Tuning a nanobody against a nucleotidyltransferase domain

The target was a polymerase beta nucleotidyltransferase domain-containing protein from the Cyanobacteriota/Melainabacteria group. Its binding site combined the C-terminal segment with neighbouring strands and helices, offering both hydrophobic side chains and exposed backbone.

Target sequence: MKEKIQEIIKEFKNKIVPLYKTQLTNIILFGSQARGDAEDGSDIDIIIILKGKINPAEEINKCSDIISELSLKFDTVISCIFAQEDKFVNKKTPLFLNIKKEGIVL

Starting nanobody (VHH), 115 residues: QVQLQESGGGLVQAGGSLRLSCAASGSVYVNAEFTWYRQAPGKQREWVATMILFHPKYYASSVEGRFTLSRDNAKNTVYLQMNSLKPEDTAVYYCNLEQRGVDYWGQGTQVTVSS

All structures and effects on binding described here were computed predictions, not laboratory measurements. Residues are numbered sequentially along each chain, not by an antibody scheme.

In the starting model, the binder's CDR1 loop ran alongside target Gly103 to Val105, CDR2 lay near target Phe88 and Val89, and framework Asn73 hydrogen-bonded to the backbone of target Thr25. Each variant made one swap in the parent, meaning the best design up to that point.

The first swap, p.Arg100Glu, reversed the charge of a CDR3 residue that had no stable contact with the target. The variant scored far below the parent and could not be placed reliably on the target. Repulsion from nearby target Glu102 may have contributed, but no lost contact explained the result.

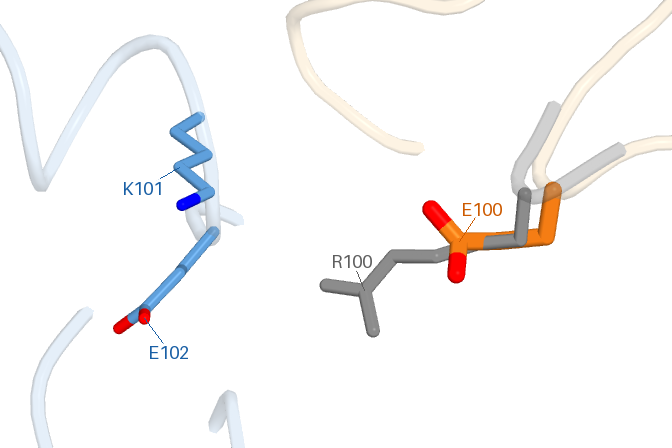
The p.Arg100Glu swap near target Lys101 and Glu102, with the old side chain gray, the new one orange and target residues blue. Each close-up shows one of several predicted models, with close polar atoms joined by dashes; some don't hold up in repeat predictions, and the text doesn't count them.

In CDR2, p.Tyr58Glu replaced a tyrosine that did not consistently touch the target. The swap was predicted to improve binding and was carried forward. The glutamate made no steady contact either, so the interface offered no explanation for the gain.

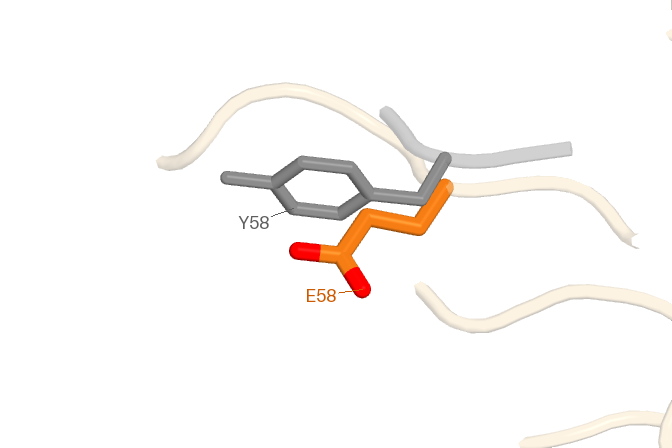
The p.Tyr58Glu swap, with no target residue close enough to draw.

The CDR1 swap p.Phe34Met exchanged a ring with no lasting target contact for a flexible side chain. This variant scored level with the parent and was not kept. Methionine also stayed out of the interface, which probably explained the tolerance.

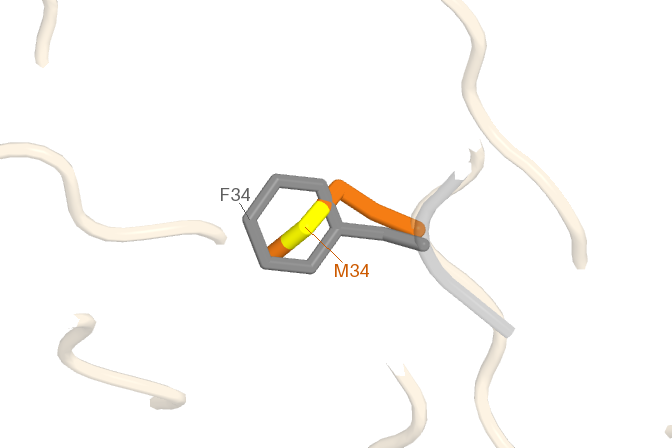
The p.Phe34Met swap, with no target residue within drawing range.

Next, p.Asn31Tyr altered a CDR1 asparagine that, in the parent, hydrogen-bonded to the backbone of target Lys101. It was predicted to impair binding severely. The tyrosine rested against Lys101 without that bond, suggesting that a bulky ring was a poor substitute for a short, well-placed polar group.

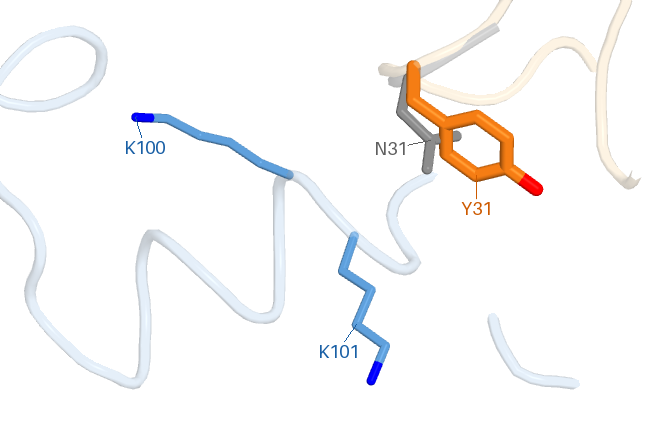
The p.Asn31Tyr swap beside target Lys100 and Lys101.

The swap p.Val30Met lengthened a CDR1 residue that nestled among target Ile28, Lys100 and Gly103 and shared a backbone hydrogen bond with that glycine. The variant scored far below the parent. Methionine kept these contacts and also reached target Phe88 and Val105. However, binder Asn31 lost its hydrogen bond, and binder Phe54 traded target Ile28 for Thr25 and Glu85. The longer side chain probably crowded a space suited to valine.

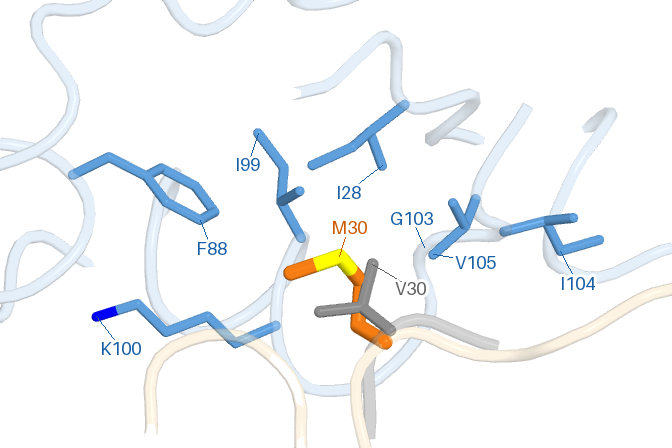
The p.Val30Met swap among target Ile28, Phe88, Lys100, Gly103 and Val105.

At the same position, p.Val30Glu put a carboxylate where valine met target Ile28, Lys100 and Gly103. Predicted binding was greatly impaired, and no dependable arrangement of the complex emerged. Burying a charge in such nonpolar surroundings would require stripping away its water, a likely source of the penalty.

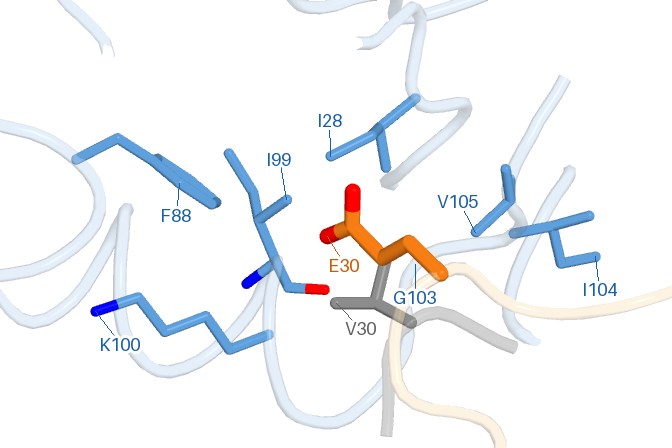
The p.Val30Glu variant laid onto the parent's pose, with target Ile28, Phe88, Lys100 and Gly103.

In CDR2, p.Phe54Leu replaced a ring that lay against target Ile28, Phe88 and Val89. This variant scored far below the parent. Leucine retained Phe88 and Val89 but not Ile28. Elsewhere, binder Leu53 met target Asn26, while binder Asn31 lost its bond to target Lys101. Hydrophobic character apparently was not enough without the reach and flat face of a ring.

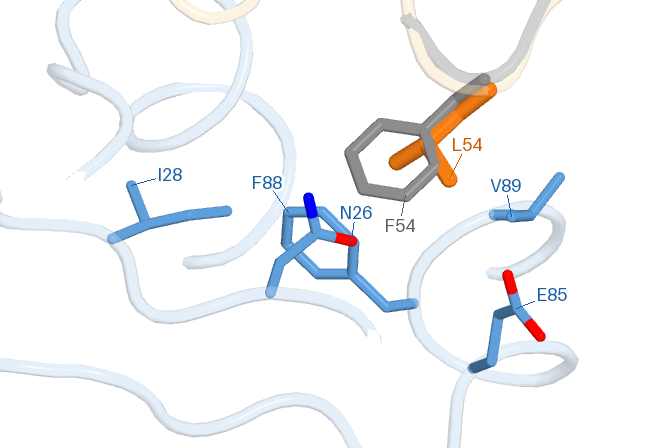
The p.Phe54Leu swap with target Asn26, Ile28, Phe88 and Val89.

The swap p.Ser27Lys changed a small CDR1 residue that touched target Ile104. Predicted binding was essentially unchanged, and the parent stayed. Lysine touched the same isoleucine, and its flexibility and charge may have offset any benefit from its longer hydrocarbon stem.

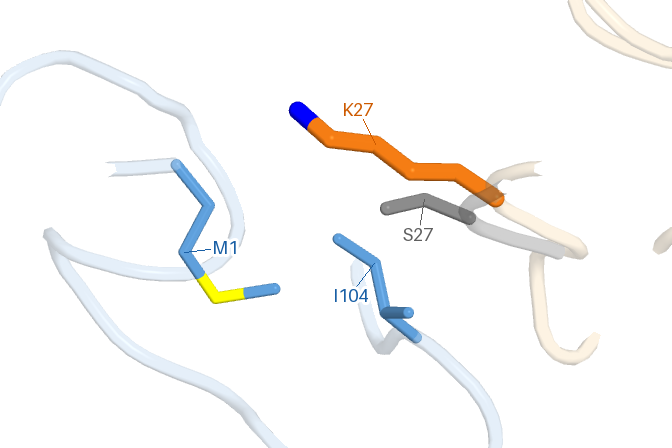
The p.Ser27Lys swap near target Met1 and Ile104.

With p.Phe54Tyr, a hydroxyl was added to the CDR2 ring that contacted target Ile28, Phe88 and Val89. The variant scored above the parent and replaced it. Tyrosine gave up Ile28 but held Phe88 and Val89 and hydrogen-bonded to target Asn26, which binder Asn73 now also touched. The likely advantage was a new polar link made without sacrificing the ring.

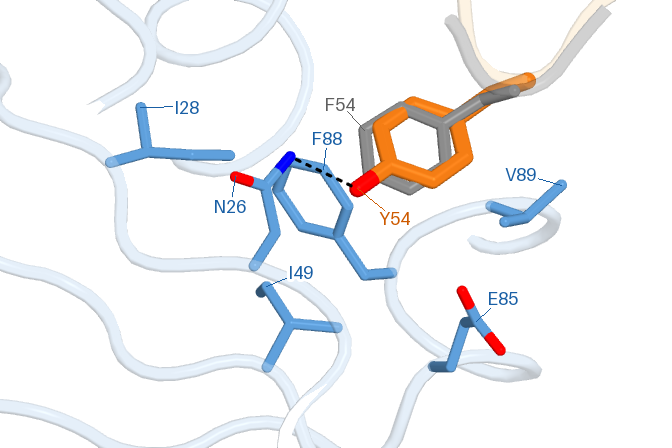
The p.Phe54Tyr swap with target Asn26, Ile28, Phe88 and Val89.

Then p.Tyr54Val put a short, branched residue in place of the tyrosine that bonded to target Asn26 and leaned on Phe88 and Val89. It was predicted to impair binding sharply. Valine still reached the hydrophobic pair, but the hydrogen bond disappeared, and binder Leu53 touched Asn26 in place of binder Asn73. As with leucine, an aliphatic side chain seemed unable to do the work of a ring.

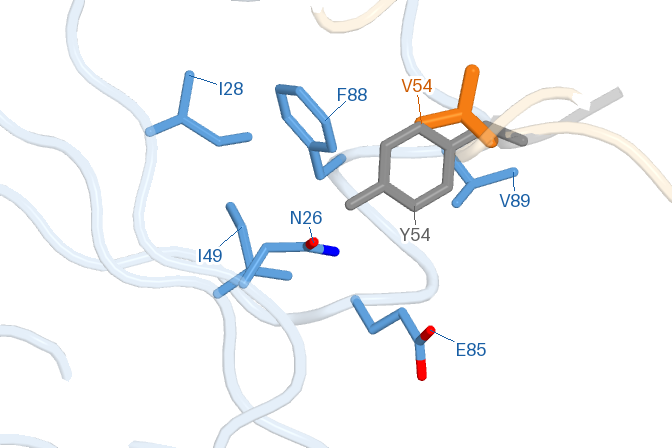
The p.Tyr54Val swap with target Asn26, Ile28, Phe88 and Val89.

Back in CDR1, p.Ser27Ile replaced the serine adjoining target Ile104. The swap was predicted to improve binding, and this variant became the parent. The contact partner remained Ile104, but a branched, uncharged hydrocarbon probably matched it better than either serine or lysine had.

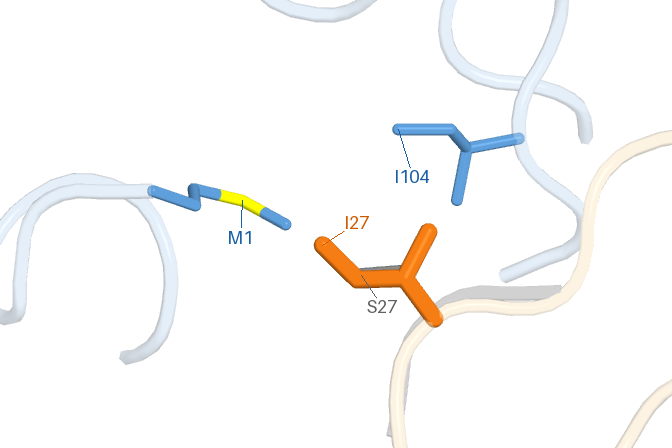
The p.Ser27Ile swap near target Met1 and Ile104.

The neighbouring swap, p.Val28Ser, changed a CDR1 residue whose backbone hydrogen-bonded to that of target Val105. The variant scored far below the parent. Although the bond survived, the binder shifted on the target, and binder Asn73 lost touch with target Asn26. Valine favors an extended backbone, so it may have held the loop in a shape that serine supported poorly.

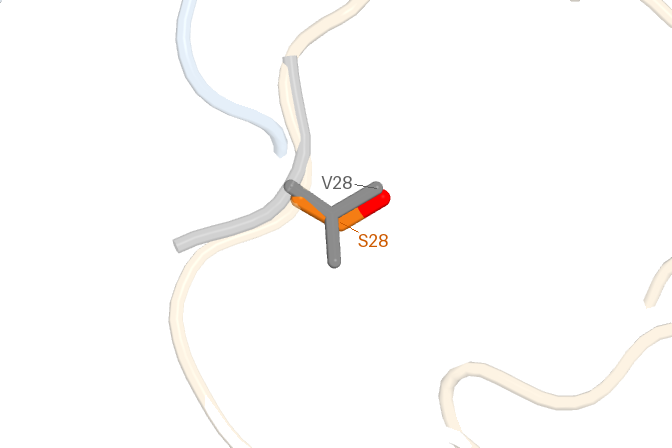
The p.Val28Ser swap, with no target residue near enough to show.

The swap p.Tyr29Ser removed a CDR1 ring that rested on target Ile104. A large impairment of binding was predicted. Serine only grazed target Gly103, Ile104 and Val105, and was presumably too small and polar to cover the surface that tyrosine had covered.

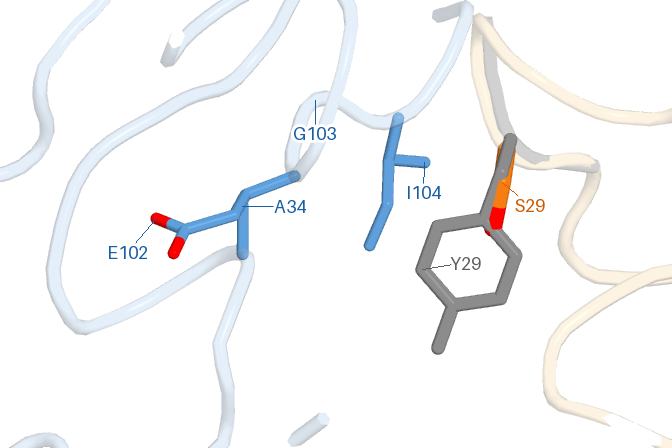
The p.Tyr29Ser swap with target Ala34, Glu102, Gly103 and Ile104.

The swap p.Val30Met was then made in the updated parent, where valine still contacted target Ile28, Lys100 and Gly103. It scored below the parent. Methionine again preserved the backbone bond and added target Phe88 and Val105, this time without losses elsewhere. Touching more residues thus did not ensure a better design, and the fit of methionine itself was the likely problem.

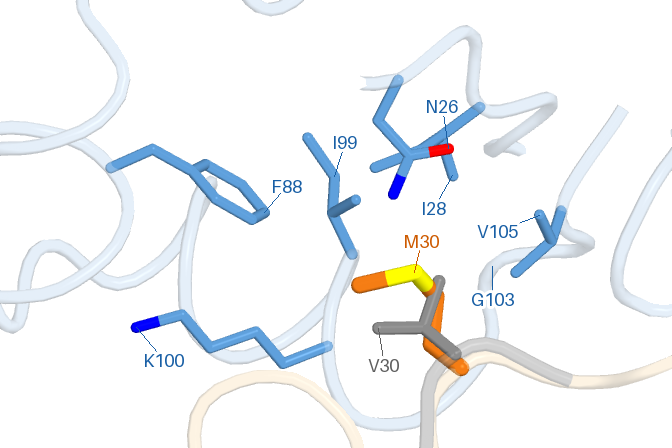
The p.Val30Met swap among target Asn26, Ile28, Phe88, Lys100, Gly103 and Val105.

With p.Val28Phe, an aromatic ring replaced the valine whose backbone paired with target Val105. The swap was predicted to impair binding greatly. The pairing persisted, while binder Asn73 switched from touching target Asn26 to hydrogen-bonding with it. These contacts did not explain the loss, although the serine and phenylalanine results together suggested that valine's compact, branched shape supported the loop.

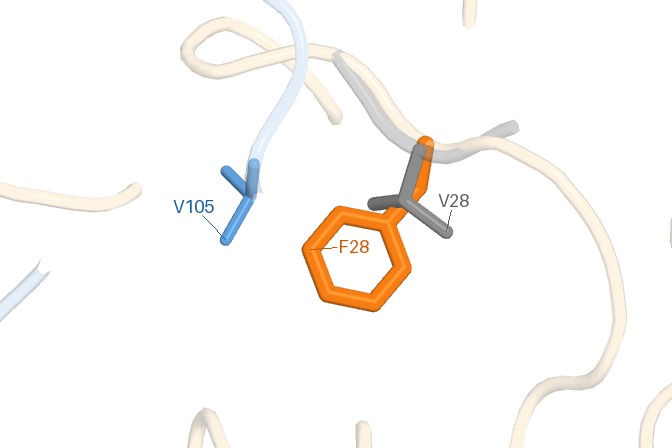
The p.Val28Phe swap beside target Val105.

The swap p.Tyr29Ala trimmed the side chain lying on target Ile104 to a methyl group. The variant scored below the parent. Alanine merely brushed target Gly103, Ile104 and Val105, while binder Val30 gained contact with Ile104. That contact may have softened the loss relative to serine, but both swaps pointed to the value of a large side chain here.

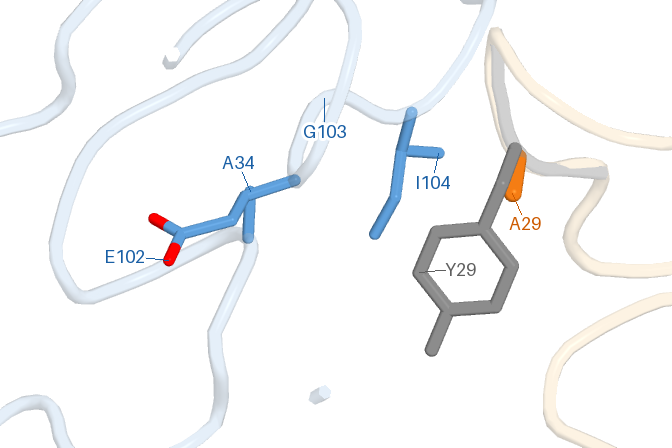
The p.Tyr29Ala swap with target Ala34, Glu102, Gly103 and Ile104.

The best design overall was p.Ser27Ile/p.Phe54Tyr/p.Tyr58Glu. It scored far above the starting nanobody, and its interface was predicted with confidence.

Final sequence: QVQLQESGGGLVQAGGSLRLSCAASGIVYVNAEFTWYRQAPGKQREWVATMILYHPKEYASSVEGRFTLSRDNAKNTVYLQMNSLKPEDTAVYYCNLEQRGVDYWGQGTQVTVSS

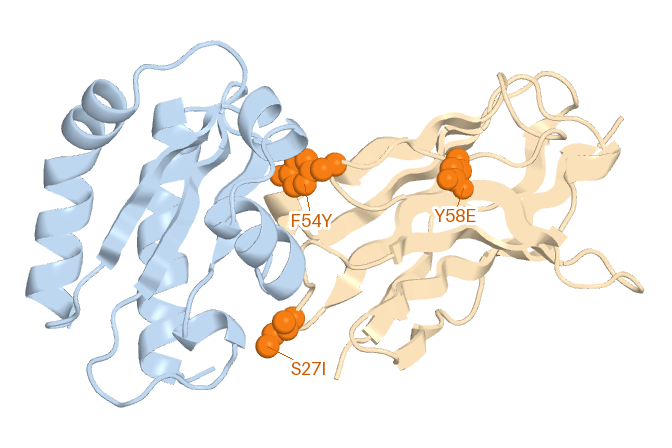
The whole final complex, with the target pale blue, the binder pale orange and side chains that differ from the start as orange spheres.

For this target, the predictions favored a CDR1 that paired its backbone with target Val105 and Gly103 through binder positions 28 and 30. Valine was preferred at both. Around them, hydrophobic Ile27 and aromatic Tyr29 of the binder covered target Ile104, and the short, polar binder Asn31 bonded to the backbone of target Lys101. In CDR2, position 54 did best with tyrosine, which lay against target Phe88 and Val89 while bonding to target Asn26. Framework Asn73, never varied, linked to the backbone of target Thr25, and binder Glu58 was favored for reasons the contacts did not reveal.

The predictions argued against serine or a bulky ring at binder position 28, small residues at 29, extra length or negative charge at 30, a large aromatic at 31, smaller aliphatic residues at 54, and glutamate in place of arginine at 100.